# Mutations at the interface of a minibinder and an Actinomycetota toxin

A phenylalanine on a strand of the target offers its aromatic ring to both the sheet and the first helix of a 72-residue minibinder. The target is a toxin from Actinomycetota, and the sequence shown may be a single domain of it. Every structure and binding effect described here is predicted by computation rather than measured.

Target sequence: MELSEAPIWASARRHGVDDADIRHVLRNFFATADDRVDDDVTLFLGADRAGNLVEVGVLDTDEGPVIIHAMRGRIERFFPLRG

Starting binder: MRLIVTVEVPPGEVRLAAVVPPENAEETARDALRALKRSFSEAGIRGVRIRVYVQDDDGQTFMRLEFEELAA

Computed backbone of the complex, before any changes:
Amino acid sequence: MELSEAPIWASARRHGVDDADIRHVLRNFFATADDRVDDDVTLFLGADRAGNLVEVGVLDTDEGPVIIHAMRGRIERFFPLRG
Amino acid sequence: MRLIVTVEVPPGEVRLAAVVPPENAEETARDALRALKRSFSEAGIRGVRIRVYVQDDDGQTFMRLEFEELAA
């Protein structure tokens, strides 16, 4: 199963990112990071179809990946500027 | 294939890398440049240089995109 076709949980819709944009990010991400709190969660950084930065969180479960988080990202998370 | 993104914002530089499917590499590189240009502009961060490289598994670059914003 393609990562972009994983089930999307309600928690991933909480911040108003459309399902299609979530799936677009997972097909076209350009950075990844492990979640600091949950080792089973991987964060993917990409762009939505309108060109906004979006981070998508995917939980790895015994039954496959599940999309649990998505929101428009701020660059500071991946580019710690003025640090 | 790997996608390497470097961003220079004097005095610093940040480098990110991701393994990408070969069939998506060019689209992903263009998306990265477009989205980062927009995000830095919206954040009011000026004078950036963004470089995006697509490399094969041997580390050879076959595609490079670049954007440099004039310093205010």

That phenylalanine is target F30, initially met by binder L3, A18, T28 and A32. Another, target F79, lies in a loop and meets binder V7, V14, L16, L36 and F40. All mutations are in the binder, and each candidate is made from, and compared with, the best design so far.

## 1. N24H

Grafting N24H onto the starting design leaves its predicted grip on the target about the same. Binder N24, in helix 1, hydrogen-bonds to the backbone of target R27, whereas histidine only grazes target R27 and N28. Binder A18 also gains contact with target A31. The hydrogen bond appears dispensable or easily offset, and the starting design is retained.

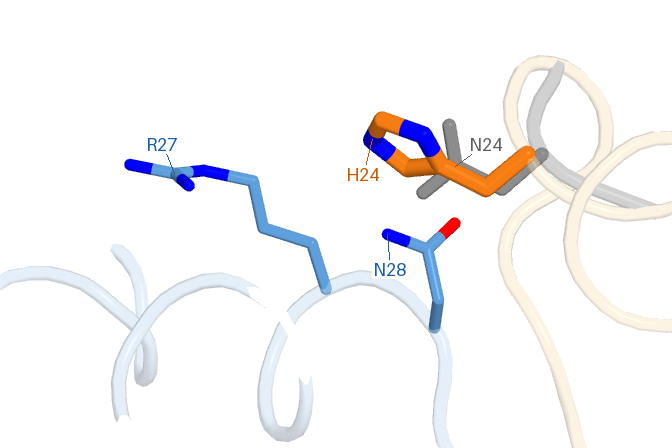
N24H beside target R27 and N28, with the old side chain in gray, the new one in orange and target residues in blue. Only one of the repeated predictions is pictured each time, with dashes for its possible hydrogen bonds; the text goes by what most predictions agree on, which may be fewer bonds.

## 2. N24R

The N24R form of the binder is predicted to grip the target about as tightly as the starting design. Arginine preserves the hydrogen bond to the backbone of target R27, while binder T28 loses contact with target F30. The added length and charge bring no apparent benefit, and the mutation is not kept.

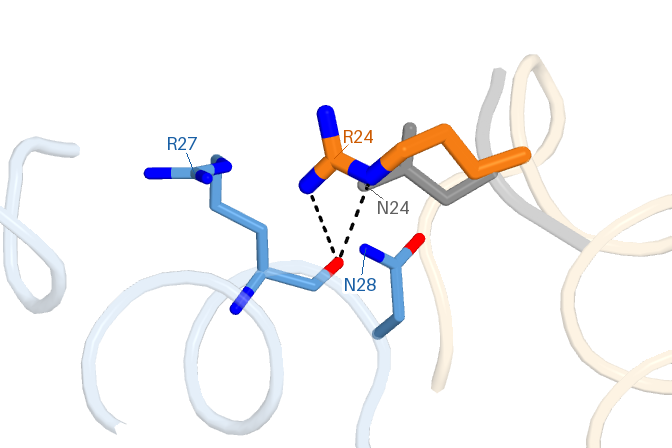
N24R with target R27 and N28.

## 3. V14I, L16M, A17S, A43K

For V14I, L16M, A17S and A43K together, the computed verdict is probably no real difference in affinity. On binder strand 2, I14 still meets target F79, M16 adds target F30 to its contacts with A31 and F79, and S17 remains marginal. Binder K43 rests against target I75 and forms a salt bridge with target E76. These gains may be offset as binder V9 leaves target L81 and binder L36 leaves target L53. The starting design stays.

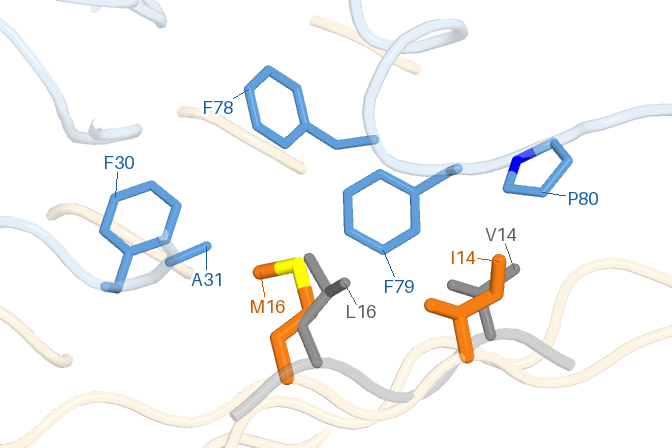
L16M and V14I with target F30, A31, F78, F79 and P80.

## 4. V20P

Engineered into the starting design, the V20P mutation tightens predicted binding. Valine in this binder loop only brushes target F29, and proline only brushes target R27 and F29, so direct contact explains little. Elsewhere, binder V5, V14 and L16 gain contacts with target F79, L81 and F78, respectively, while binder L36 and I45 lose theirs with target L53 and L81. Proline restricts the backbone and may hold the loop in a shape that seats the sheet better. V20P is carried forward.

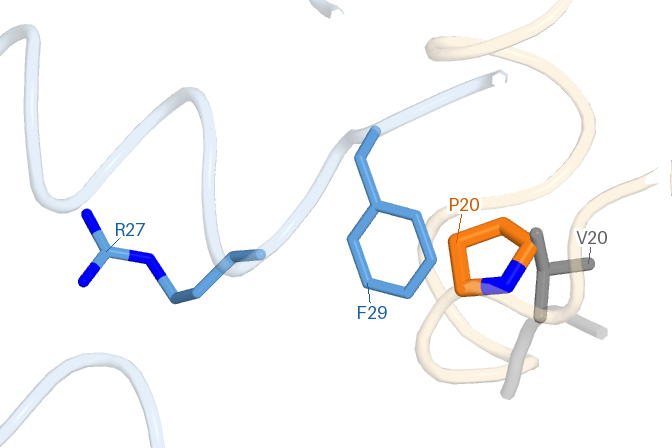
V20P with target R27 and F29.

## 5. V14A, L16P, A32V, R38E

After V14A, L16P, A32V and R38E, the binder is expected to hold the target far more loosely than the best design so far does. Binder A14 keeps target F79 but loses L81, and P16 gives up target A31, F78 and F79; binder V32 still meets target F30. Binder E38 lacks arginine's hydrogen bonds to target N52 and the backbone of target A50 and G51. Proline tends to disrupt strands, and glutamate cannot donate to backbone carbonyls, so either could contribute. None is kept.

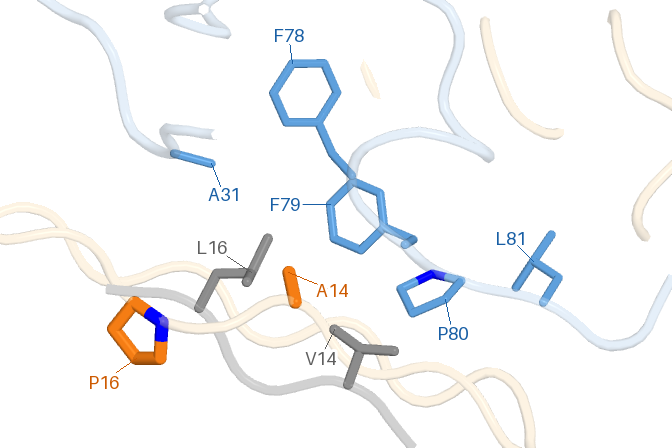
V14A and L16P with target A31, F78, F79, P80 and L81.

## 6. P20L, N24R, A32V, I45E

Modeling suggests that, upon P20L, N24R, A32V and I45E, the binder loses much of its affinity. The complex cannot be placed reliably, so there are no new contacts to interpret. N24R was tolerated alone, which casts more suspicion on losing the loop proline, enlarging binder A32 against target F30, or putting a charge near target I75. The candidate is set aside.

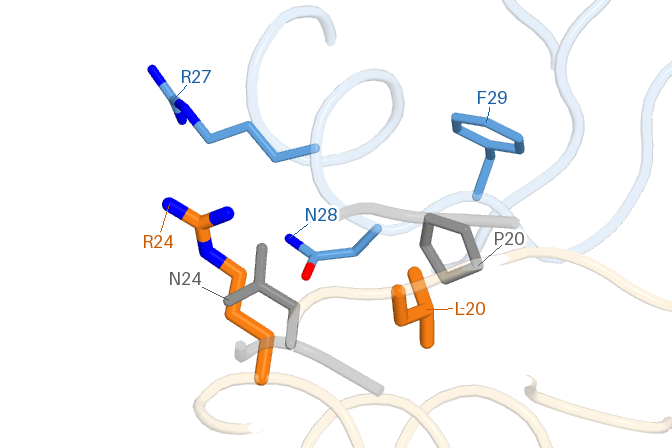
N24R and P20L with target R27, N28 and F29.

## 7. N24H

Grafting N24H onto the best design so far, which now contains P20, leaves its modelled grip essentially unchanged. Histidine lies against target R27 and N28 but lacks asparagine's hydrogen bond to the R27 backbone. Binder E27 gains contact with target N28, and binder R38 loses its bond to target G51. Packing seems able to replace hydrogen bonding here, without net benefit. The mutation is not adopted.

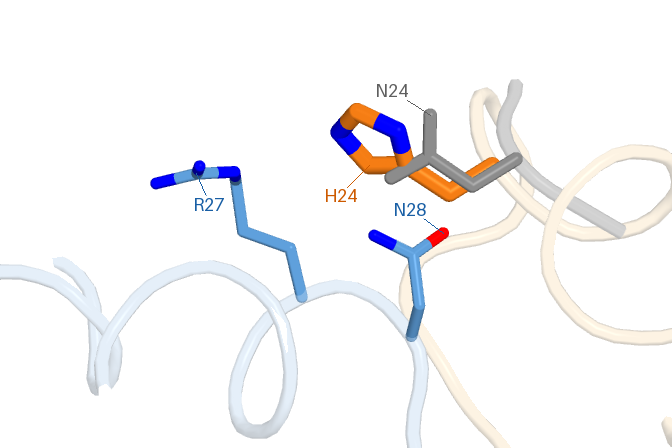
N24H with target R27 and N28.

## 8. L3K, P21N, L36M, R38E

The form carrying L3K, P21N, L36M and R38E is predicted to grip the target much less tightly. No dependable bound arrangement emerges. Beforehand, binder L3 grazes target F30, binder P21 meets target R27, binder L36 spans target F30 and F79, and binder R38 hydrogen-bonds to target A50, G51 and N52. The charge reversal recurs from candidate 5 and may be harmful, but it is not isolated. All four are dropped.

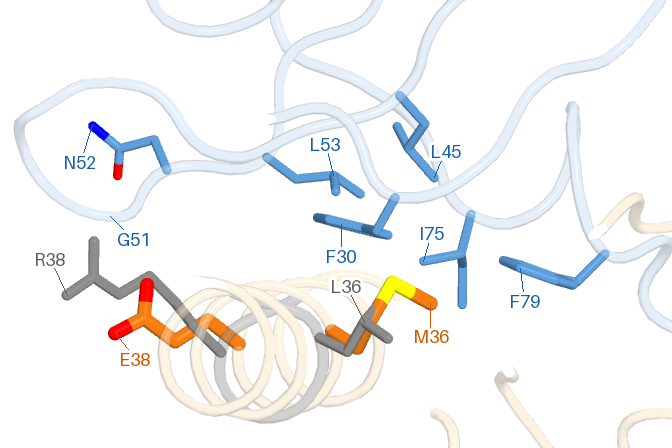
L36M and R38E with target F30, G51, N52, L53, I75 and F79.

## 9. V9G, V19S, P20L, R34A

For V9G, V19S, P20L and R34A, the prediction reads as a probable loss in affinity. Glycine removes the contact of binder V9 with target L81, although binder P11 now reaches that residue. Binder L20 lies against target F29, but neighboring P21 loses target R27. Binder S19 remains marginal, and position 34 makes no lasting contact either way. Adding glycine and removing proline may make the backbone too flexible. The candidate is not kept.

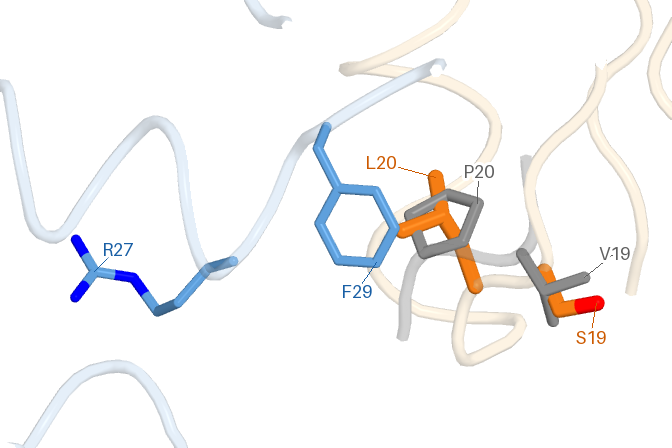
P20L and V19S with target R27 and F29.

## 10. A17E, N24H, R38K, F40W

Engineered into the best design so far, A17E, N24H, R38K and F40W tighten computed binding. Binder E17 skims target F30, and binder H24 rests on target R27 and N28. Binder K38, still a positively charged donor, retains hydrogen bonds to target N52 and the A50 backbone, but not G51. Binder W40 covers target I75 and F79 without phenylalanine's contact with L81. Its larger ring may suit this nonpolar patch, and new contacts from binder P20 and E27 may help, but no single mutation can be credited. All four are carried forward.

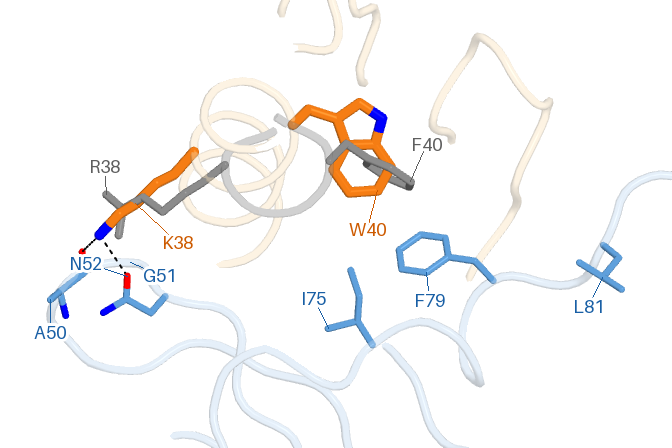
R38K and F40W with target A50, G51, N52, I75, F79 and L81.

## 11. G12Q

After G12Q, the binder is predicted to hold the target more tightly than the best design so far does. Glycine on binder strand 2 makes no lasting contact, whereas glutamine reaches target L81. Binder V7 regains target F79, binder P21 meets target F29, and binder S39 forms a backbone hydrogen bond with target R82. The new side chain plausibly extends the interface while steadying the strand. G12Q is kept.

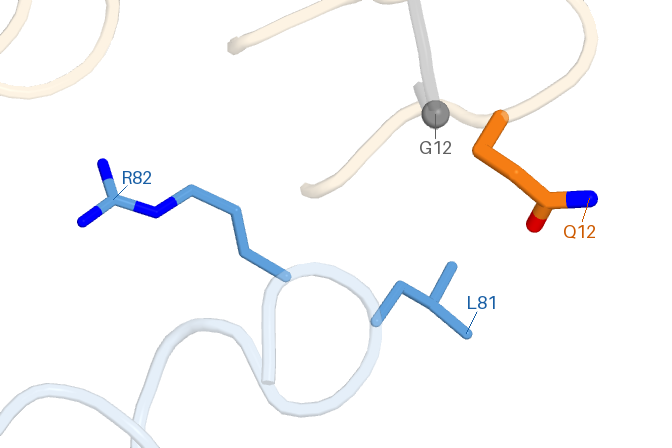
G12Q with target L81 and R82.

## 12. L3M, P20V, T28I, I45R

Modeling suggests that L3M, P20V, T28I and I45R together cause a large loss of affinity. Binder I28 still touches target N28 and F30, but it loses F29 and, having no hydroxyl, the hydrogen bond to N28. Binder V20 draws back from target F29, and binder P21 loses target R27 and F29. These losses may outweigh binder M3 keeping target F30 and binder R45 bonding to the target R82 backbone. None is retained.

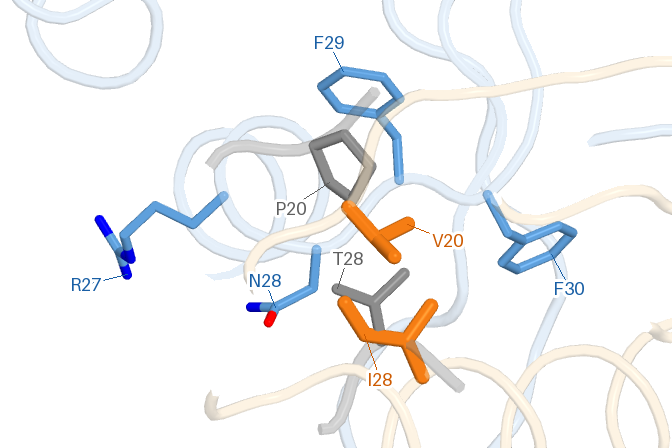
T28I and P20V with target R27, N28, F29 and F30.

## 13. L3A, E27D, A32S, A43N

Grafting L3A, E27D, A32S and A43N onto the best design so far greatly loosens its predicted grip. The shorter binder A3 no longer reaches target F30, and binder D27 only skims target N28. Binder N43 loses a faint contact with target R82. Binder S32 stays against target F30 but brings a hydroxyl to a nonpolar surface. Thinner packing and the cost of burying a polar group are plausible causes. The candidate is discarded.

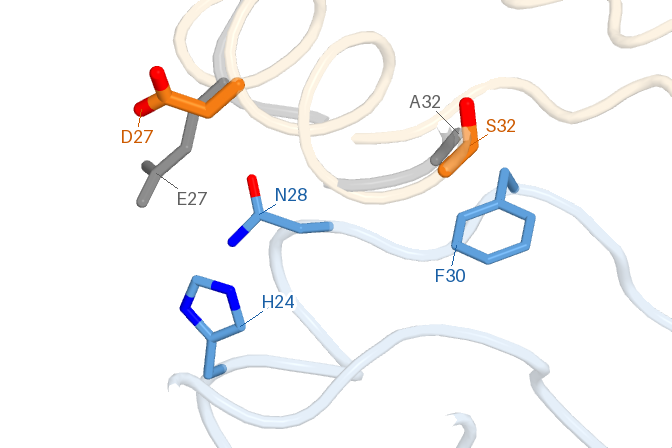
E27D and A32S with target H24, N28 and F30.

## 14. L16R

The L16R form of the binder is expected to grip the target less tightly. Leucine lies against target A31 and F79; arginine keeps F79 and hydrogen-bonds to the target F78 backbone, but leaves A31. Binder A18 also loses target A31, and binder S39 loses its backbone bond with target R82. The new hydrogen bond probably fails to repay the cost of placing a charge among hydrophobic residues. Leucine stays.

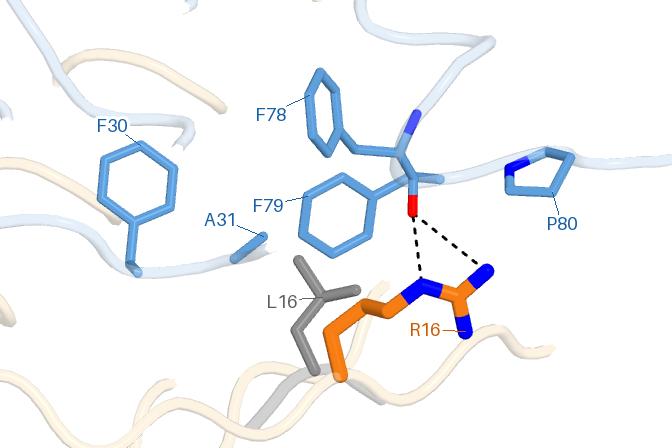
L16R with target F30, A31, F78, F79 and P80.

## 15. V7M, L16A, A18Y, D31A

For V7M, L16A, A18Y and D31A, the computed verdict is probably a large loss in affinity. Binder M7 adds target I75, but binder A16 loses target A31, and binder A31 lacks aspartate's hydrogen bond to target H24. Binder Y18 keeps target F30 while trading F29 and A31 for T32. The binder shifts, and its P20 and P21 lose their contacts. Tyrosine may be too bulky for this close approach, though its effect is not isolated. All are dropped.

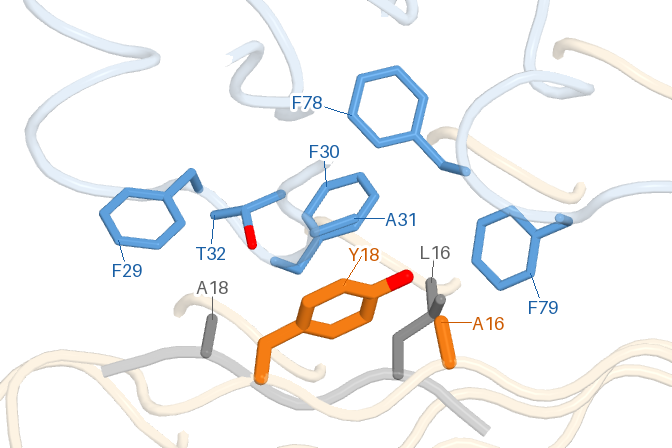
A18Y and L16A with target F29, F30, A31, T32, F78 and F79.

## 16. R34F

Engineered into the best design so far, the R34F mutation preserves predicted binding. Binder R34, in helix 1, only grazes the target stretch from D48 to G51. Phenylalanine settles against target G51, while binder Q12 loses target L81. The exchange appears roughly even, and arginine is retained.

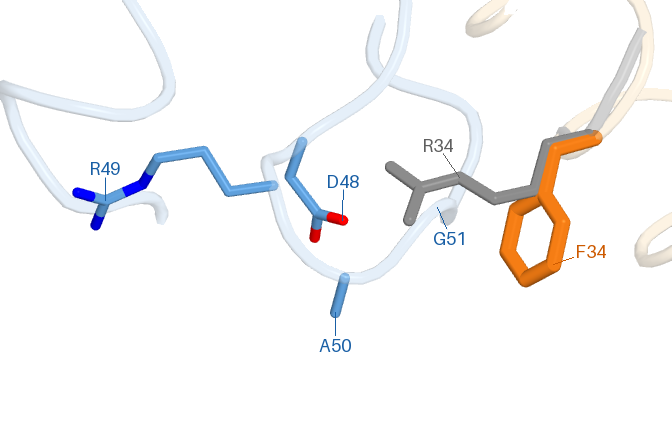
R34F with target D48, R49, A50 and G51.

## 17. E23Q

After E23Q, the modelled binder holds the target about as tightly as the best design so far does. Binder E23 sits near the similarly charged target E2, which neutral glutamine merely brushes. Any repulsion relieved is apparently weak, perhaps because water screens it. The mutation is not adopted.

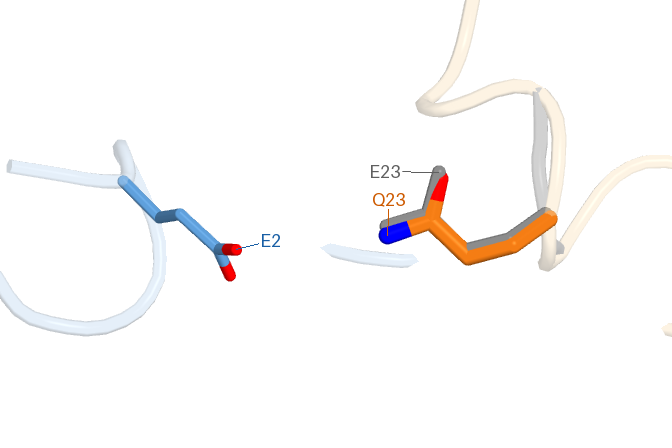
E23Q with target E2.

## 18. L3V, E13R, E23Q, F62L

Modeling suggests that, upon L3V, E13R, E23Q and F62L, the binder gains affinity. Binder V3 touches target F30 more lightly than leucine does, and binder V5 takes up contact with that ring. Binder R13, Q23 and L62 make no lasting target contact, and E23Q alone was neutral. The contacts do not clearly explain the gain; repacking of the sheet or a less negative binder surface may contribute. All four are carried forward.

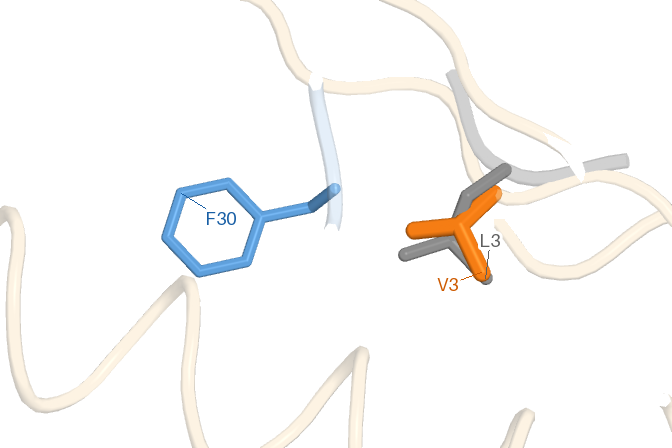
L3V with target F30.

## 19. L16W, H24Y, R34Y, W40Y

Grafting L16W, H24Y, R34Y and W40Y onto the best design so far loosens its predicted grip. Binder W16 adds packing and a backbone hydrogen bond at target F78, binder Y24 keeps target R27, and binder Y34 meets target G51. Binder Y40 keeps target I75 but exchanges F79 and R82 for packing and a backbone bond at P80. Binder Q12 and A18 lose target L81 and A31, respectively, suggesting that the new rings displace useful contacts. The candidate is not kept.

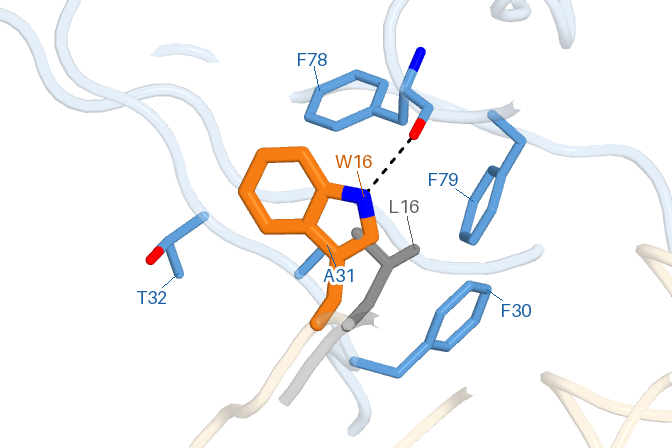
L16W with target F30, A31, T32, F78 and F79.

## The resulting design and what the target favors

Candidate 18 is the best design overall, with a confidently modelled interface and far better predicted binding than the start. It carries L3V, G12Q, E13R, A17E, V20P, E23Q, N24H, R38K, F40W and F62L.

Final binder: MRVIVTVEVPPQRVRLEAVPPPQHAEETARDALRALKKSWSEAGIRGVRIRVYVQDDDGQTLMRLEFEELAA

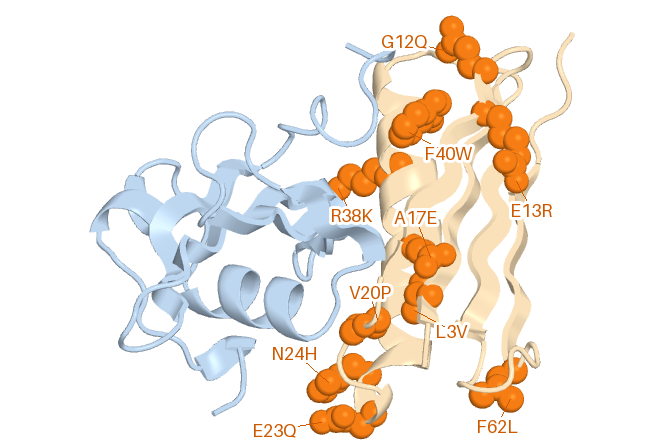
The whole final complex, with the target in pale blue, the binder in pale orange and side chains that differ from the start as orange spheres.

The predictions favor a largely nonpolar face around two target rings. Binder V5, A18, T28 and A32 surround target F30, while binder V7, V14, L16, L36 and W40 surround target F79. Position 16 appears to suit a medium-sized hydrophobic side chain, and positions 18 and 32 a small one. The clearest individual gains come from proline at loop position 20 and glutamine at position 12, within reach of target L81.

Around this face, the favored design keeps hydrogen bonds from binder T28 to target N28, binder D31 to target H24, binder S39 to target R82, and a positively charged residue at position 38 to target A50 and N52. Binder positions 23, 24 and 34 tolerate the single substitutions tried.

The predictions argue directly against arginine at binder position 16. Less certainly, because these changes come in groups, they disfavor proline, alanine or tryptophan there, glutamate at 38, larger residues at 18 or 32, removal of P20, and loss of the polar groups at 28 and 31.